Q: How can a small protein grip a helical surface that is mostly hydrophobic, with few polar groups to fix its position? That is the problem posed by this site on glycolipid transfer protein.

The target sequence is: MALLAEHLLKPLPADKQIETGPFLEAVSHLPPFFDCLGSPVFTPIKADISGNITKIKAVYDTNPGKFRTLQNILEVEKEMGLRFIQVFLQSICDGERDENHPNLIRVNATKAYEMALKKYHGWIVQKVFQAALYAAPYKSDFLKALSKGQNVTEEECLEKTRLFLVNYTATIDAIYEMYTKMNAELNYTV

The starting minibinder, 63 residues long, is: SLSFKELLRQYGFSEKAVEEYTTIYNMVLEAYRNGDAEDEGMTEEELKIRVAEYFAEYKRLQQ

Predicted complex (target, then binder):
């Protein structure tokens, strides 16, 4: 069984309220995803996600009742690294590929970088990432790393990843909406 | 001035990391020399330092 499918997020409820405790538990298993990409350029992103999880956990632990949902936490930050994971895995599961190099994950990693990270990076960092993504591993090597040597086929690994993405995507979309609303309200009152 | 590899060694990176990061830096440097830079006035010396600083942020975060 893939590690992702062992730590599914809860379904997003209709009111889009995200329970803090279950969210933190589930996403705490995601930072190792960046080790599967085979490049050290992602280590600051991995560390930033882990630090944000720890920060939110510390706030939550002071009063779990008051901070029951992420919406109750004023310091929620847009989780660009979690969006990268979401876009990349969805692109892989959707079968998106470079027809000239179908065994490379470069197109998938490039899409995720452009959608989640690129606009927050200056020219130098963009070129550092572009260079690193050019040397991205083969899809088979990535999927083997993602399943941590579990005895599963690539098709089984992808199917478990699709299962994980159902609630994960909805949750990441809700976090981005929450972040946008909070920033619009702050800018309006200043 | 220090070479890119010497800068990384000063930051305390292993020789394996120095080789990997230098490969990335050489691709960035090629793009810079081909006129793909957005930052008017950035020198090659500044580019070298800023790329090395990006990788050093990783090492700092491990402490």
């Amino acid at each position: 069984m893939a590690l992702l499918a062992e730590h599914l997020l809860k379904p997003l409820p209709a009111d889009k309220q995200i329970e803090t405790g279950p969210f933190l538990e589930a996403v705490s298993h995601l930072p190792p995803f960046f080790d599967c990409l085979g490049s050290p350029v992602f280590t600051p992103i991995k560390a930033d996600i882990s630090g944000n999880i720890t920060k939110i956990k510390a706030v939550y632990d002071t009063n779990p009742g008051k901070f029951r949902t992420l919406q109750n936490i004023l310091e929620v930050e847009k989780e660009m690294g979690l969006r990268f994971i979401q876009v990349f895995l969805q692109s892989i599961c959707d079968g998106e590929r470079d027809e000239n190099h179908p065994n490379l994950i470069r197109v998938n990693a490039t899409k995720a970088y452009e959608m989640a990270l690129k606009k927050y990076h200056g020219w130098i960092v963009q070129k550092v990432f572009q260079a690193a993504l050019y040397a991205a591993p083969y899809k088979s090597d990535f999927l083997k790393a993602l399943s941590k040597g579990q005895n599963v086929t690539e098709e089984e690994c992808l199917e478990k990843t699709r299962l994980f993405l159902v609630n994960y995507t909805a949750t990441i979309d809700a976090i981005y909406e929450m972040y946008t609303k909070m920033n619009a309200e702050l800018n309006y009152t200043v | 001035s220090l070479s890119f590899k010497e800068l990384l060694r000063q930051y305390g990176f292993s020789e394996k990391a120095v080789e990997e990061y230098t490969t990335i830096y050489n691709m960035v440097l090629e793009a810079y020399r081909n006129g793909d830079a957005e930052d008017e006035g950035m020198t090659e010396e500044e580019l070298k330092i800023r790329v090395a600083e990006y990788f050093a942020e990783y090492k700092r975060l491990q402490q």

A: It has to match the surface in shape as well as chemistry, here using helix 2, helix 3 and the loop between them. All the structures and binding outcomes we discuss are computed, not measured. Each round makes one swap in the template, meaning the best design so far.

Q: What does R50M do, in the binder's helix 3?

A: It is predicted to impair binding. Methionine touches the target's I124 as arginine does, but the salt bridge from binder D36 to target K127 disappears. Arginine may help position the loop.

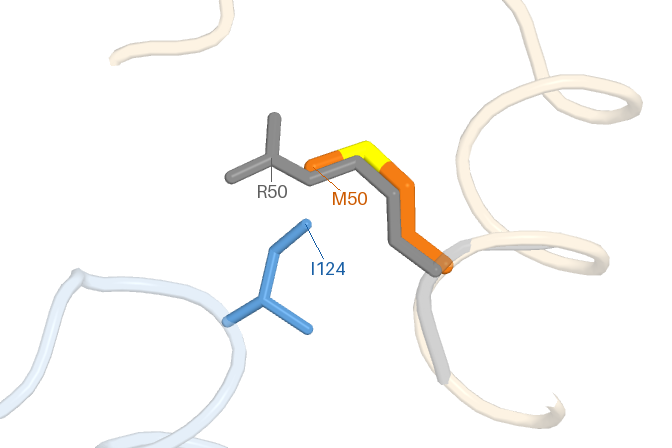
R50M beside target I124, with the old side chain gray, the new one orange and the target blue. These views use one predicted model apiece and draw its polar contacts as dashes; only those that persist from model to model count as bonds in the text.

Q: And R50V?

A: This too is predicted to impair binding. Valine still meets target I124, and binder Y54 gains target F129. Arginine's length or charge seems to offer something that both nonpolar replacements lack.

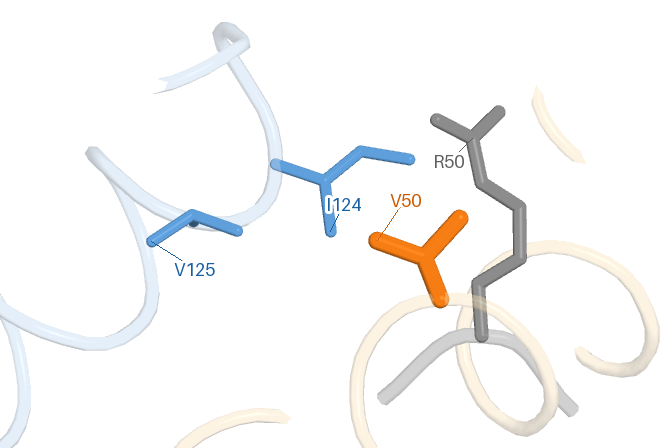
R50V with target I124 and V125.

Q: What about D36I, in the binder's loop?

A: It is predicted to impair binding severely. Aspartate makes a backbone hydrogen bond to target W123 and pairs with target K127. Isoleucine cannot balance that lysine's charge, and the variant has no reliable bound position.

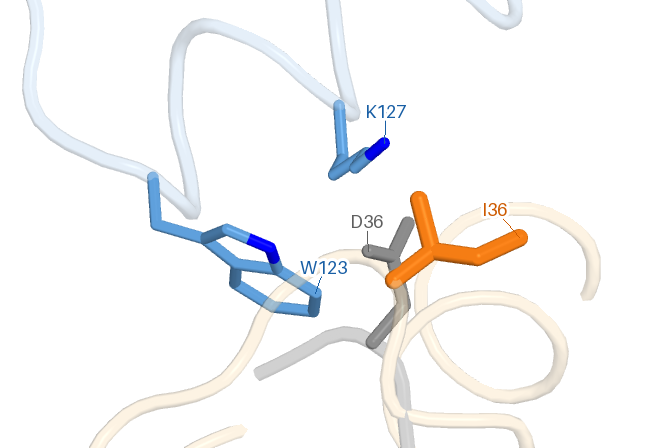
D36I laid onto the template's pose, with target W123 and K127.

Q: How does the smaller D36A fare?

A: Alanine is predicted to impair binding, though less than isoleucine. Again the binder's placement is uncertain. Both swaps remove the acid, which suggests that the charge matters.

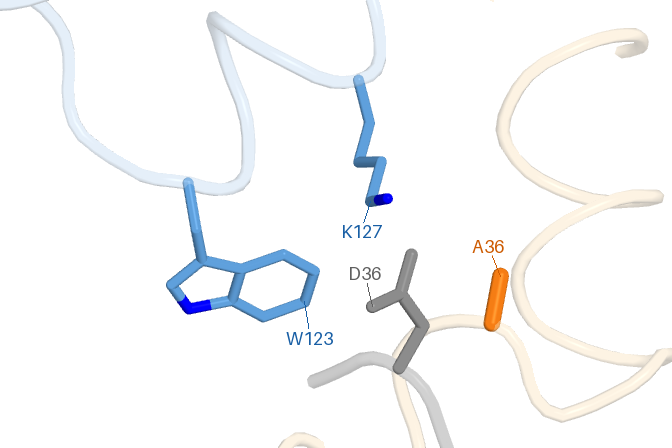
D36A near target W123 and K127.

Q: And D36E?

A: Glutamate is predicted to improve binding, and this variant becomes the template. It keeps the hydrogen bond and salt bridge while also resting against target W123, plausibly thanks to its extra methylene. Binder A31 gains target W123 and K127, and binder I24 gains target A132.

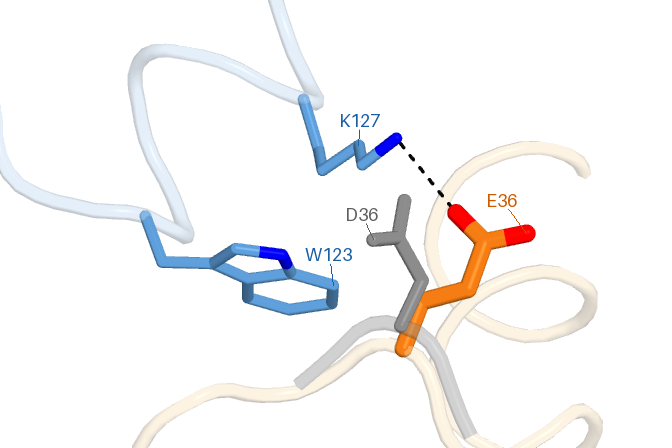
D36E with target W123 and K127.

Q: What happens with L47S, in helix 3?

A: It is predicted to impair binding greatly. Serine still touches target I124, but a small polar group probably covers it poorly. Contacts shift elsewhere too: some form, while binder I24, M27 and A31 lose target A132, Y134 and W123, respectively.

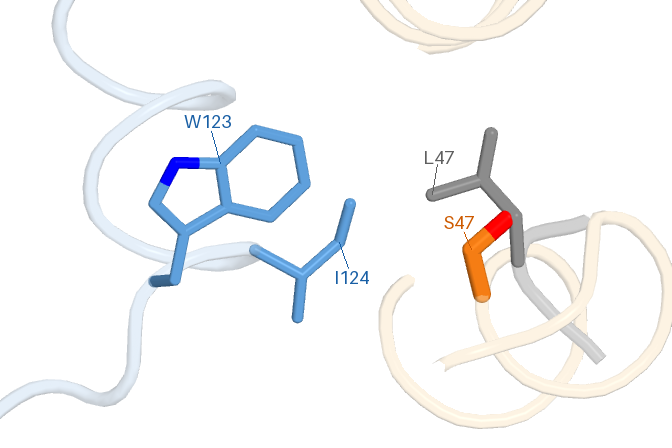
L47S beside target W123 and I124.

Q: And Y21N, in helix 2?

A: That is predicted to improve binding, so it joins the template. Tyrosine lies against target P40, whereas asparagine has no lasting target contact, and binder Q62 now reaches target T43. Removing the ring may let helix 3 settle differently, though the contacts don't establish why the swap helps.

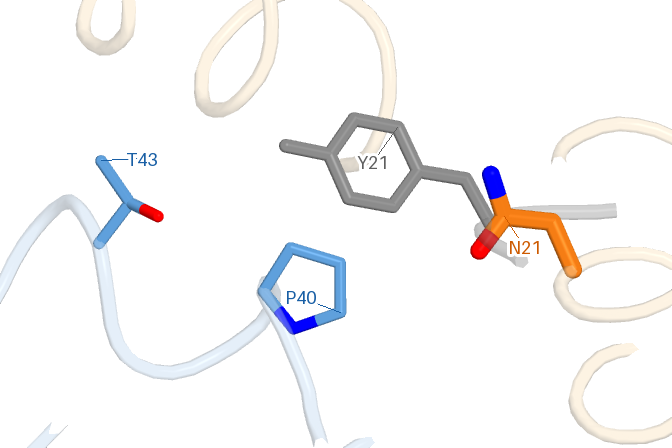
Y21N with target P40 and T43.

Q: What does A37Y do in the loop?

A: It is predicted to impair binding. Either side chain meets target W123, but with tyrosine, binder V28 and A31 lose that tryptophan and E36 loses its hydrogen bond to it. Although binder L47 gains a contact there, the added bulk seems to disturb the fit.

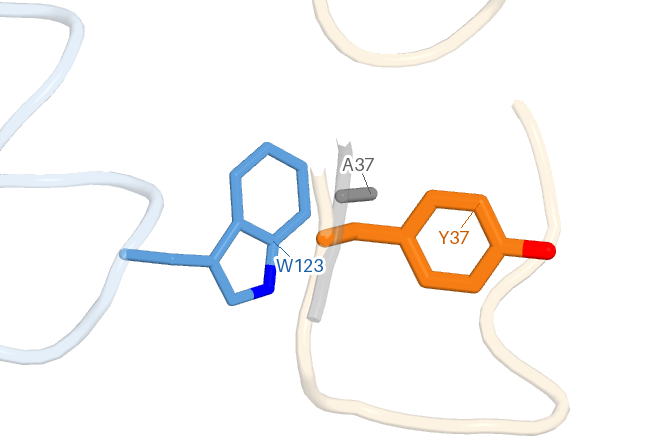
A37Y next to target W123.

Q: How about Y58W, in helix 3?

A: Tryptophan is predicted to impair binding. Like tyrosine in the current template, it covers target P40, V41 and P44. Binder Q62 gains a hydrogen bond to target T43, but binder Y54 loses target V41, including a hydrogen bond to its backbone, and binder L61 loses target A47.

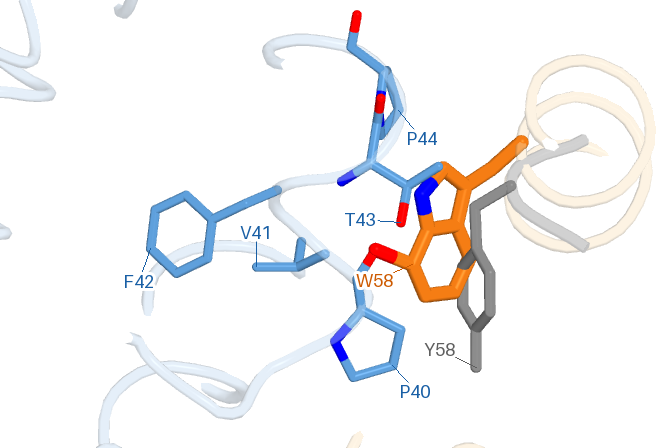
Y58W with target P40, V41, F42, T43 and P44.

Q: And Y58I?

A: Isoleucine is predicted to improve binding and is carried forward. It covers the same target residues as tyrosine. Binder Y54 and L61 give up the same contacts as with tryptophan, so those losses cannot explain the opposite outcomes. A compact aliphatic side chain may simply fit these prolines and valine better than a ring.

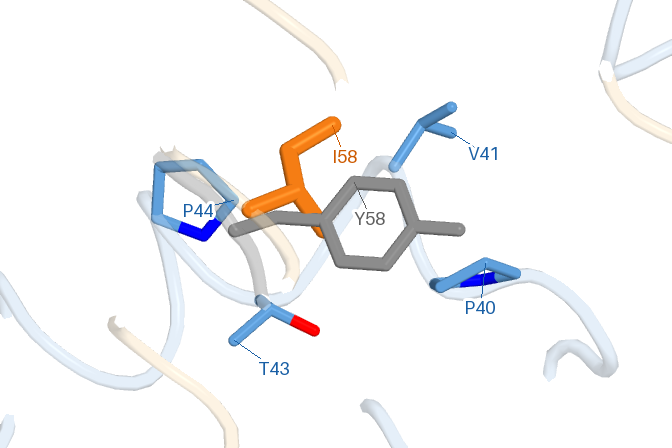
Y58I with target P40, V41, T43 and P44.

Q: What comes of A31Y, in helix 2?

A: Predicted binding is about the same, so the template keeps alanine. Tyrosine retains target W123 and K127 and adds Q130. That gain may be offset as binder I24 loses target A131 and binder E38 loses target W123.

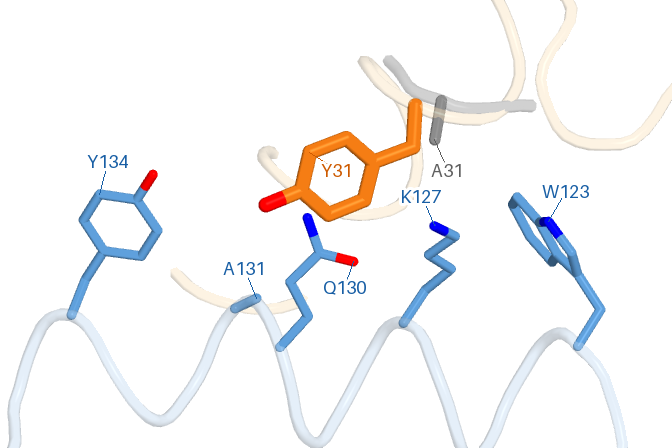
A31Y among target W123, K127, Q130, A131 and Y134.

Q: What about Y54R, in helix 3?

A: It is predicted to leave binding essentially unchanged, and tyrosine stays. Arginine keeps target V125 but loses V128. Its long hydrocarbon stem may partly stand in for the ring.

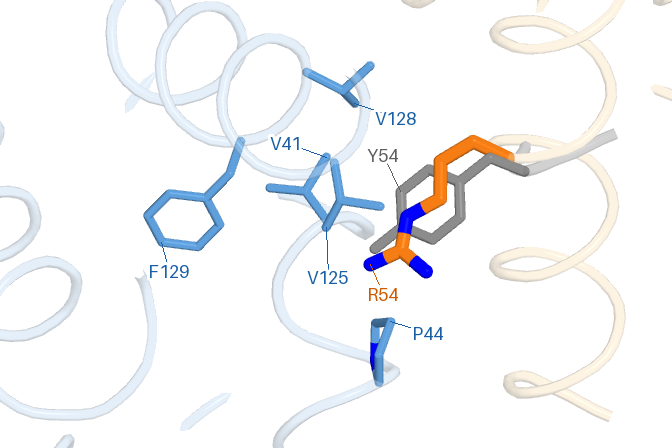
Y54R with target V41, P44, V125, V128 and F129.

Q: And L61I, near that helix's end?

A: Little change in binding is predicted, so leucine remains. Isoleucine keeps target P44 and adds T43, to which binder Q62 now forms a hydrogen bond. This position appears to accept either isomer.

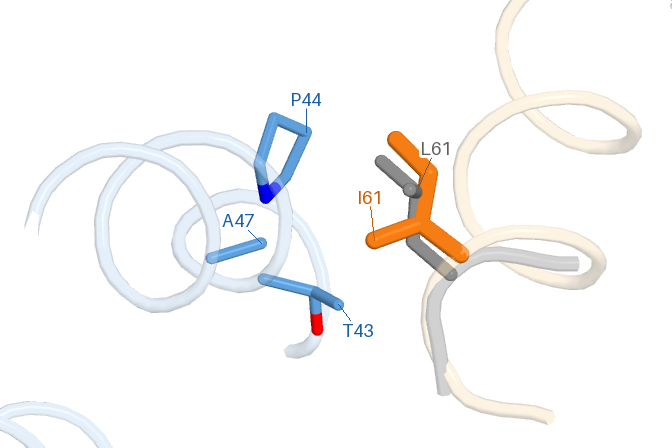
L61I near target T43, P44 and A47.

Q: How does L47V compare with the template?

A: Predicted binding holds level, and the swap is not kept. Valine maintains the contact with target I124, while binder V51 gains target I124 and V128. Set beside serine, this suggests that hydrophobic character matters more here than length.

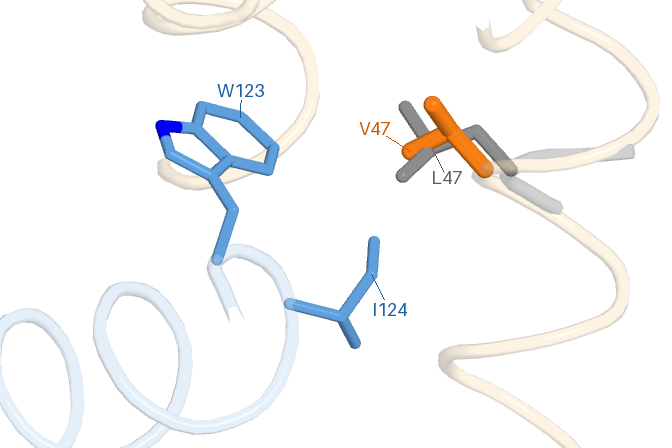
L47V beside target W123 and I124.

Q: What does A37G do?

A: It makes no clear difference to predicted binding, so alanine stays. Glycine only grazes target W123. Binder A31 and E38 lose that residue and E36 loses its hydrogen bond, while binder E40 gains a contact with it. The contacts don't explain why this costs so little.

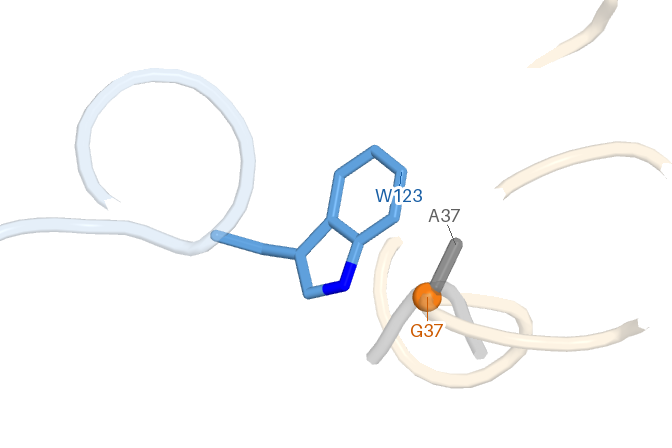
A37G next to target W123.

Q: And V28Y, in helix 2?

A: It is predicted to impair binding sharply. Valine nestles among target W123, K127 and V128, whereas the tyrosine variant cannot be placed with confidence. The ring is probably too large for that space.

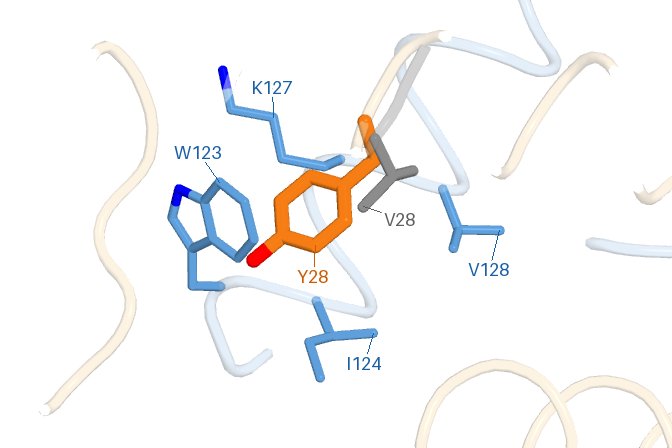
V28Y laid onto the template's pose, with target W123, I124, K127 and V128.

Q: What about Y32R, a turn further along?

A: Arginine is predicted to impair binding. It leans on target W123, which tyrosine only brushes, but binder V28, A31 and E36 all lose their packing against that ring. The new contact may displace more useful ones.

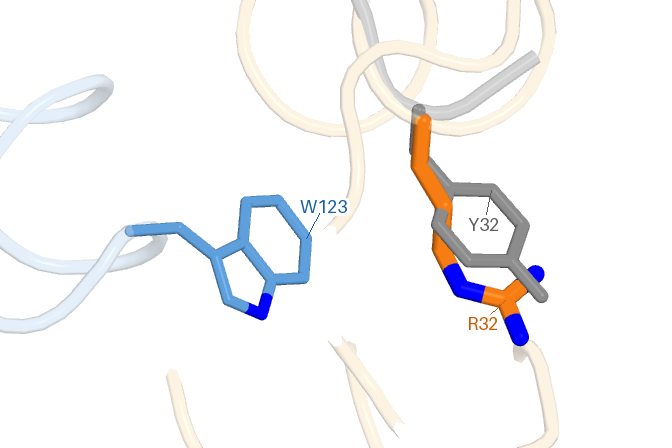
Y32R beside target W123.

Q: And I24R, in the same helix?

A: That swap is predicted to impair binding. Isoleucine spans target V128, A131 and A132, while arginine keeps only A131. A flexible, charged side chain seems ill suited to this nonpolar patch.

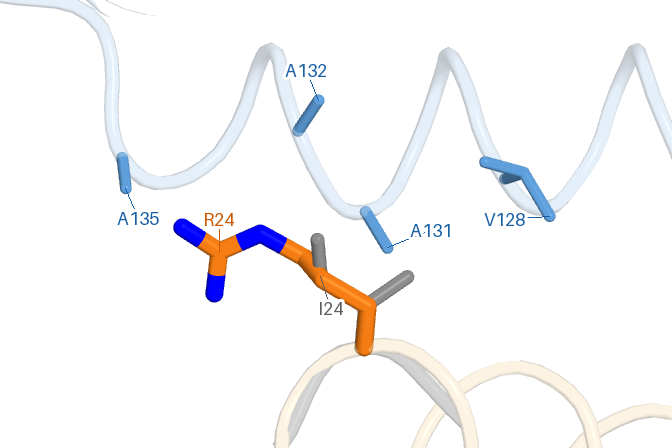
I24R with target V128, A131, A132 and A135.

Q: Which design ranks highest overall?

A: The one carrying Y21N, D36E and Y58I. It is predicted to bind far better than the start, and its interface is modelled with confidence.

Its sequence is: SLSFKELLRQYGFSEKAVEENTTIYNMVLEAYRNGEAEDEGMTEEELKIRVAEYFAEIKRLQQ

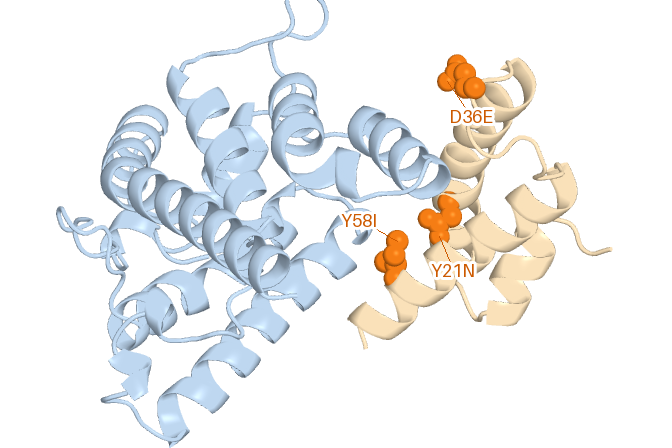
The whole final complex, with the target pale blue, the binder pale orange and the side chains from Y21N, D36E and Y58I as orange spheres.

Q: So what does this target want from a binder?

A: The predictions favor closely fitted hydrophobic packing, plus an acid at binder position 36, preferably glutamate, to pair with target K127 and lie against W123. In helix 2, they favor branched nonpolar side chains at 24 and 28, around target V128. Target I124 is covered by binder M42, L47 and R50, with leucine or valine suiting 47 and arginine preferred at 50. Near the target's prolines, isoleucine is favored at binder position 58, and asparagine over tyrosine at 21. Binder positions 31, 54 and 61 each tolerate the one alternative tried.

The predictions argue against removing the acid at 36, placing large rings at 28, 37 or 58, putting serine at 47, or introducing arginine at 24 or 32. They also suggest judging a swap by its effect on its neighbors, especially around target W123, because an added contact alone does not ensure better predicted binding.